Side-chain swaps in a nanobody against a Thermoprotei phosphoesterase

The target is a phosphoesterase from Thermoprotei: MFLTSLYHYFREFKLKVVIVSDSHDNLLNVGKFAAYVTSIGVDLIIHLGDYVSPFTLKKFLSLNVRLLGVFGNNDGDKLLLLKSLGDIGVIYDAPLETDIDGFKTLLLHGFGSRELTEKVVRYLANSSGYDLILYGHTHTYNVEKYGSTVVVNPGTLSGYLAEYPTIAVFDTKDLSISIIDIDSHKVIKNIILK

The starting nanobody, numbered sequentially rather than by an antibody scheme, is: QVQLVESGGGLVQPGGSLRLSCAASGFISGLNSMGWYRQAPGKQRELVARFLLGVIKQYADSVKGRFTISGDNAKNTVYLQMNSLKPEDTAVYYCNAATSPSGWRDDDEDYWGQGTQVTVSS

Every structure and outcome here comes from computation, and none from a binding measurement.

What happens when the binder's Phe27 goes to Tyr and Phe51 to Leu? Predicted binding is reduced, so the starting sequence remains the working design. Phe27 in CDR1 originally rests on target Leu3, and Phe51 in CDR2 on target Phe10 and Glu12. The model cannot place the altered binder reliably, and neither swap can be blamed alone.

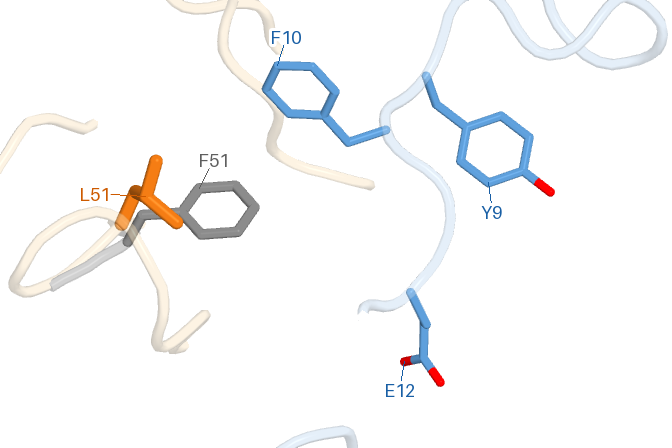
Phe51 to Leu near target Tyr9, Phe10 and Glu12, with the old side chain gray, the new one orange and target residues blue. Each close-up shows one of several predicted models, with close polar atoms joined by dashes; the text follows the consensus of the predictions, so the two can differ.

Does swapping binder Met34 to Ile matter? Predicted binding is essentially unchanged, and Met stays. Both hydrophobic side chains touch target Leu6 and Tyr9, and Ile also reaches Phe10. Salt bridges from binder Lys64 to target Glu97 and binder Arg105 to target Asp87 disappear, perhaps offsetting that gain.

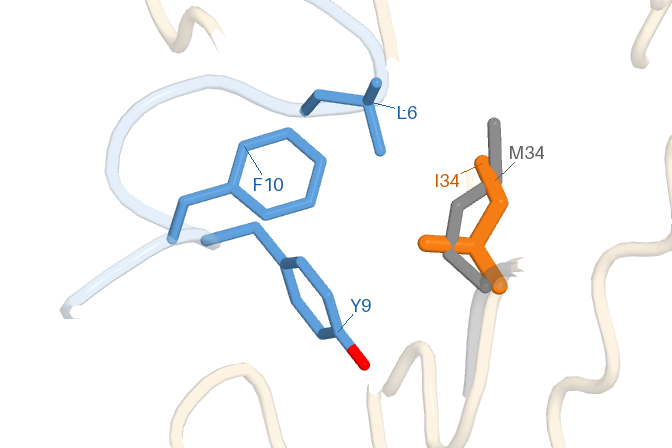
Met34 to Ile beside target Leu6, Tyr9 and Phe10.

What about binder Gly26 to Ser with Gly54 to Ile? The modelled interface deteriorates, so both glycines stay. Gly26 forms a backbone hydrogen bond with target Ser5, as Gly54 does with target Tyr9 and Arg11. Added side chains may crowd these close approaches, but the new pose is too uncertain to tell.

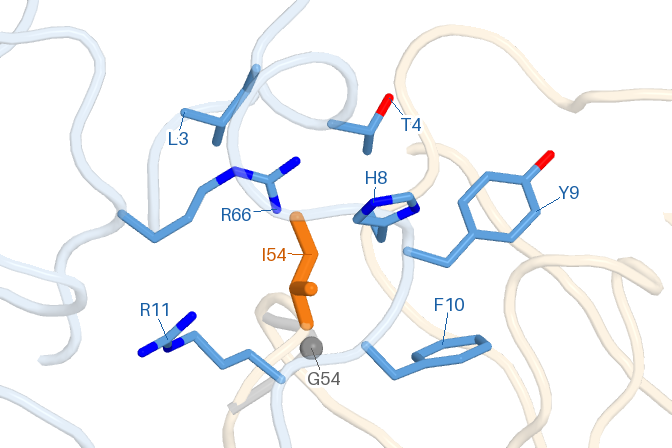
Gly54 to Ile near target Tyr9, Phe10, Arg11 and Arg66.

How does the binder fare with Val55 to Thr and Ile56 to Pro? It is far less likely to bind, by the model, and the pair is dropped. Val55 originally lies against target Leu15 and Leu44, and Ile56 against Leu68. No dependable pose emerges afterward. Thr brings a hydroxyl to a greasy patch and Pro constrains the backbone, so either could be responsible.

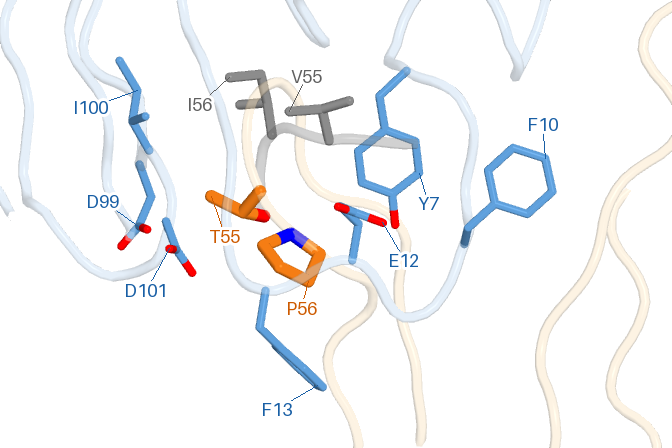
Val55 to Thr and Ile56 to Pro, with target residues including Phe10, Glu12 and Ile100.

What follows from binder Leu52 to Phe and Leu53 to Lys? The modelled interaction gets much weaker, and both leucines stay. Leu52 touches target Val90 and Tyr92, while Leu53 nestles among target residues including Leu68, Ile88 and Val90. Burying a charge there is plausibly costly, though the new placement is uncertain and Phe may contribute.

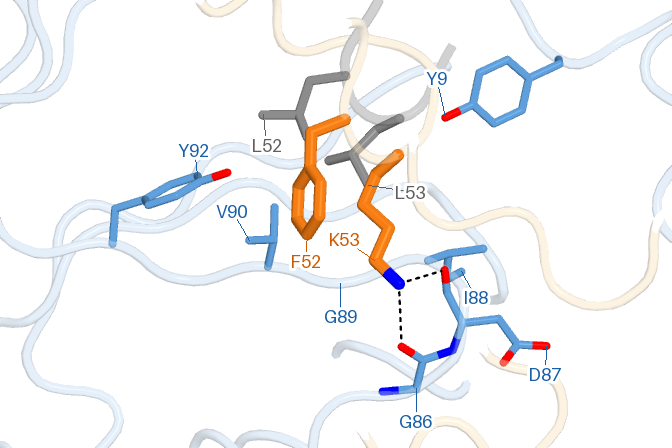
Leu52 to Phe and Leu53 to Lys near target Ile88, Val90 and Tyr92.

Do binder Leu31 to Ile and Trp104 to Gly make a difference? The modelled interface holds about level, and neither is adopted. Ile31 keeps Leu's contact with target Tyr9. Gly104 only grazes target Leu82 and Lys83, where Trp rested, suggesting that this large CDR3 ring contributes little.

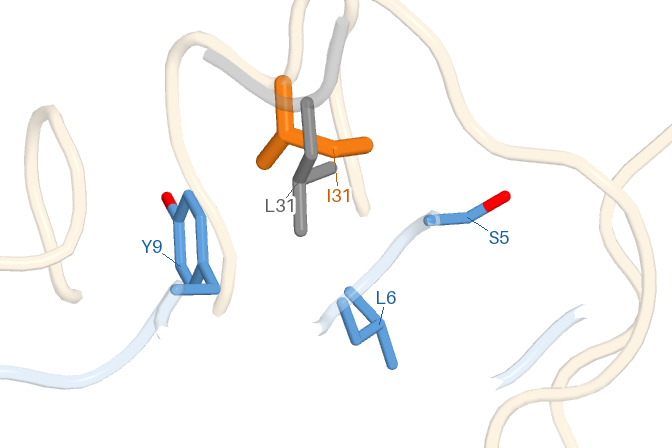
Leu31 to Ile beside target Ser5, Leu6 and Tyr9.

What comes of binder Ser33 to Thr with Ile56 to Asn? Predicted binding is greatly improved, and both enter the working design. Position 33 only brushes target Tyr9 before and after. Asn56 keeps the contact with target Leu68 and adds a hydrogen bond to Thr98, while binder Leu52 leaves target Val90. The new bond may help, but the two swaps are not tested separately.

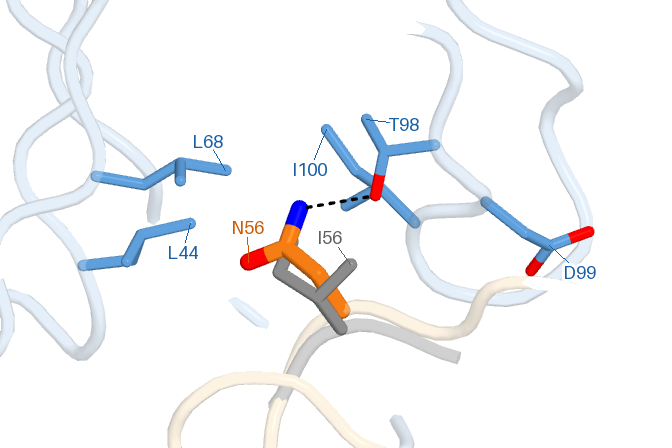
Ile56 to Asn among target Leu44, Leu68, Thr98 and Ile100.

Does binder Thr99 to Asn change anything? The modelled interface improves, and Asn99 is carried forward. Neither residue makes lasting contact with the target. Elsewhere, binder Ser29 gains a hydrogen bond to target Asp87, while binder Phe27 and Asn76 lose touch with target Ser5 and Leu6, respectively. The benefit may be indirect, perhaps through the shape of CDR3.

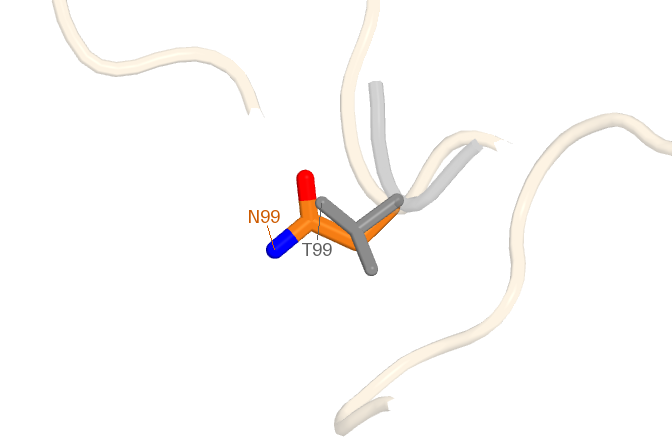
Thr99 to Asn, with no target residue close enough to draw.

What does binder Val55 to Tyr do? It is predicted to impair binding severely, so Val stays. In the working design, Val fits against target Leu44 and Arg66. With Tyr, the model finds no trustworthy arrangement, possibly because the ring is too large for that space.

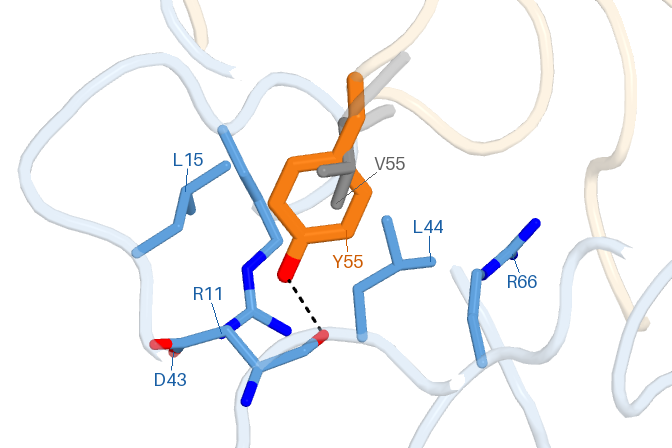
Val55 to Tyr near target Leu15, Leu44 and Arg66.

How about binder Ser100 to Glu? The modelled interaction gets weaker, and the swap is set aside. Ser has no stable target partner, and Glu merely skims target Val90 and Tyr92. Binder Leu52 and Pro101 gain packing, but in CDR1, Phe27, Ser29 and Leu31 lose their respective contacts with target Leu3, Asp87 and Tyr9. Those losses may outweigh the gains.

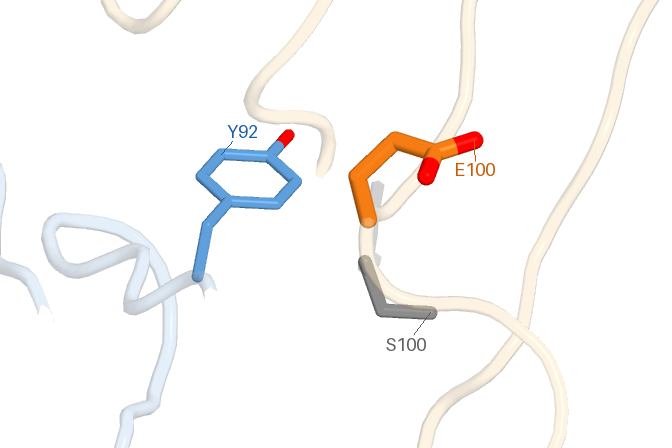
Ser100 to Glu beside target Tyr92.

What if binder Asn56 goes to Val? This design is more likely to bind, by the model, and becomes the working design. Val gives up the hydrogen bond to target Thr98 but sits against Leu68, Thr98 and Ile100. Binder Leu52 also gains contact with target Tyr92, and binder Tyr59 with target Asp99, although binder Ser29 loses its bond to target Asp87. Compact hydrophobic packing seems worth more here than the polar bond.

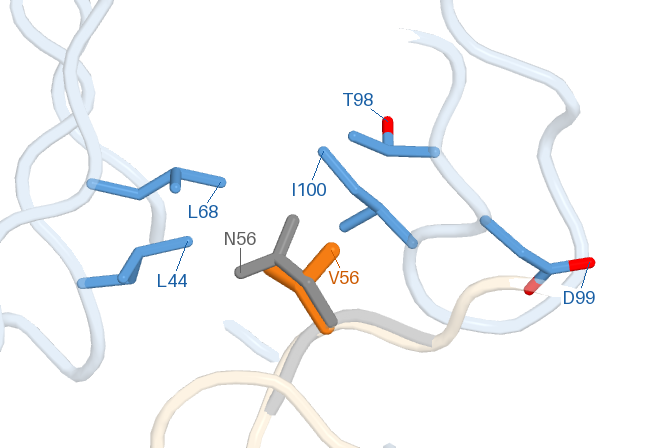
Asn56 to Val among target Leu68, Thr98 and Ile100.

Where do binder Leu31 to Met and Val56 to Leu lead? The modelled interface deteriorates sharply, and neither is kept. Position 31 trades packing against target Phe2, Thr4 and Tyr9 for a backbone hydrogen bond to Tyr9. Position 56 meets target Leu44 in place of Leu68. The binder shifts, and its Phe27, Asn32 and Phe51 lose contacts too. Either longer side chain could be displacing it.

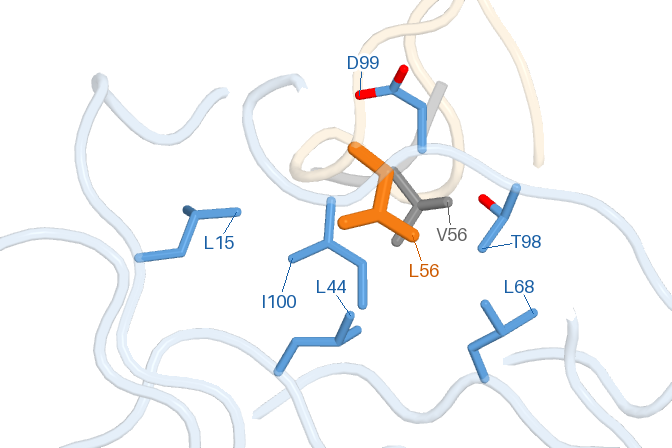
Val56 to Leu near target Leu44, Leu68, Thr98 and Ile100.

What is the effect of binder Leu52 to Trp? Predicted binding is greatly reduced, so Leu remains. Trp keeps Leu's contact with target Tyr92 and adds Leu68 and Leu96. However, binder Leu53 loses target Leu68, binder Val56 loses target Ile100, and binder Gln58 loses its hydrogen bond to the target's Glu97 backbone. The bulky ring appears to gain contacts at its neighbours' expense.

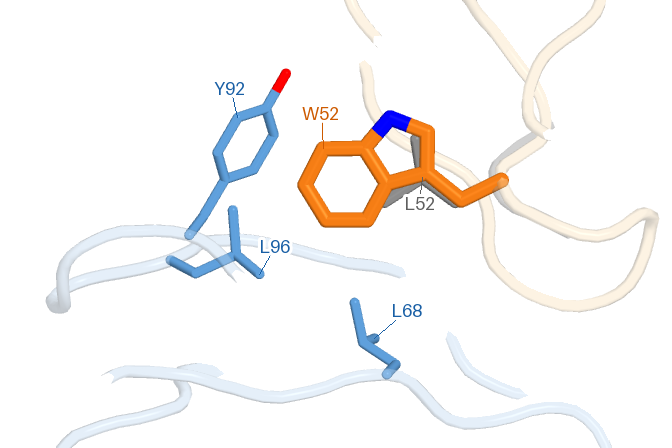
Leu52 to Trp beside target Leu68, Tyr92 and Leu96.

How does binder Trp104 to Tyr compare? The modelled interaction is about as strong as before, and Trp is retained. Either ring leans on target Leu82. Together with the earlier design containing Gly104, this suggests a tolerant position.

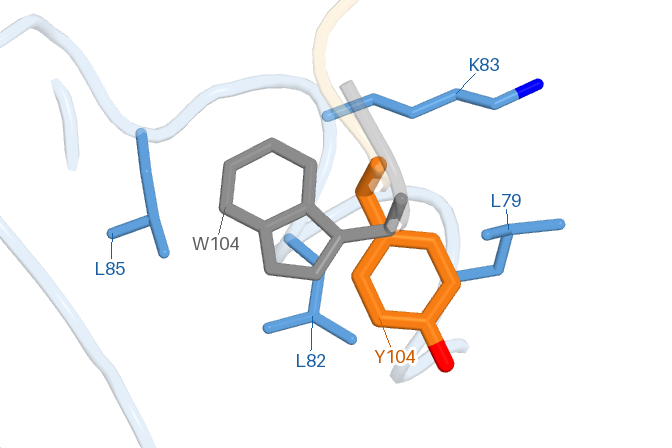
Trp104 to Tyr near target Leu79, Leu82, Lys83 and Leu85.

What results from binder Phe51 to Tyr? The swap is predicted to impair binding and is not kept. Tyr still touches target Phe10 and Glu12, and adds contact with Tyr9 and a hydrogen bond to Glu12. Meanwhile, the backbone of binder Gly71 loses its own bond to target Glu12, so the hydroxyl may be displacing a more useful partner.

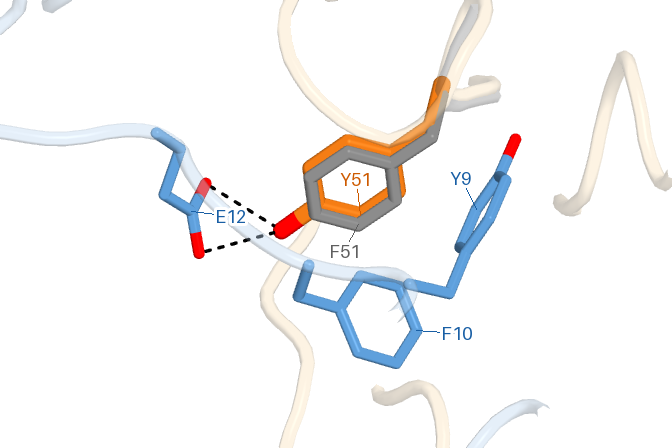
Phe51 to Tyr beside target Tyr9, Phe10 and Glu12.

What happens with binder Val55 to Ile? Predicted binding stays about the same, and the working design keeps Val. Both touch target Leu15, Leu44 and Arg66, so the site seems to accept an extra carbon without rewarding it.

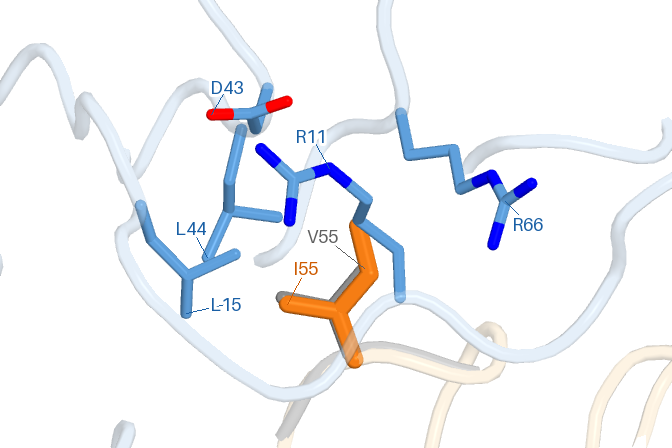
Val55 to Ile among target Leu15, Leu44 and Arg66.

The best design overall carries Ser33 to Thr, Ile56 to Val and Thr99 to Asn. Its interface is modelled with confidence, and its predicted binding is greatly improved over the start: QVQLVESGGGLVQPGGSLRLSCAASGFISGLNTMGWYRQAPGKQRELVARFLLGVVKQYADSVKGRFTISGDNAKNTVYLQMNSLKPEDTAVYYCNAANSPSGWRDDDEDYWGQGTQVTVSS

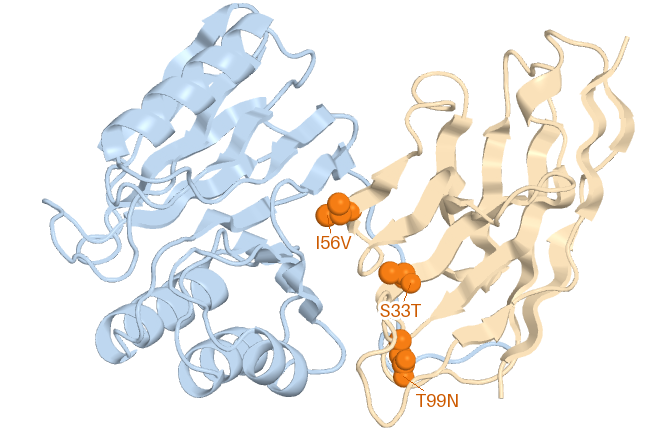
The whole final complex, with the target pale blue, the binder pale orange and side chains that differ from the start as orange spheres.

Against this target, the predictions favor a binder whose CDR2 offers hydrophobic side chains of closely matched size. That means Phe51 against target Phe10, Leu52 against target Tyr92, and Leu53 among target Leu68, Ile88 and Val90. Val or Ile suits binder position 55, beside target Leu15 and Leu44, and compact Val suits 56, beside target Leu68, Thr98 and Ile100. The predictions also favor Asn at binder position 99, despite its lack of steady contact, while 34 and 104 tolerate the swaps tried.

Binder Gly26, Phe27, Leu31 and Gly54 hold the target's N-terminal stretch and seem worth keeping, though the evidence for them, as for Thr33 and Leu53, comes only from paired swaps. The predictions disfavor large rings at binder positions 52 and 55 and a hydroxyl on the ring at 51. Less certainly, they disfavor Lys at 53, Thr at 55, and Pro or Leu at 56.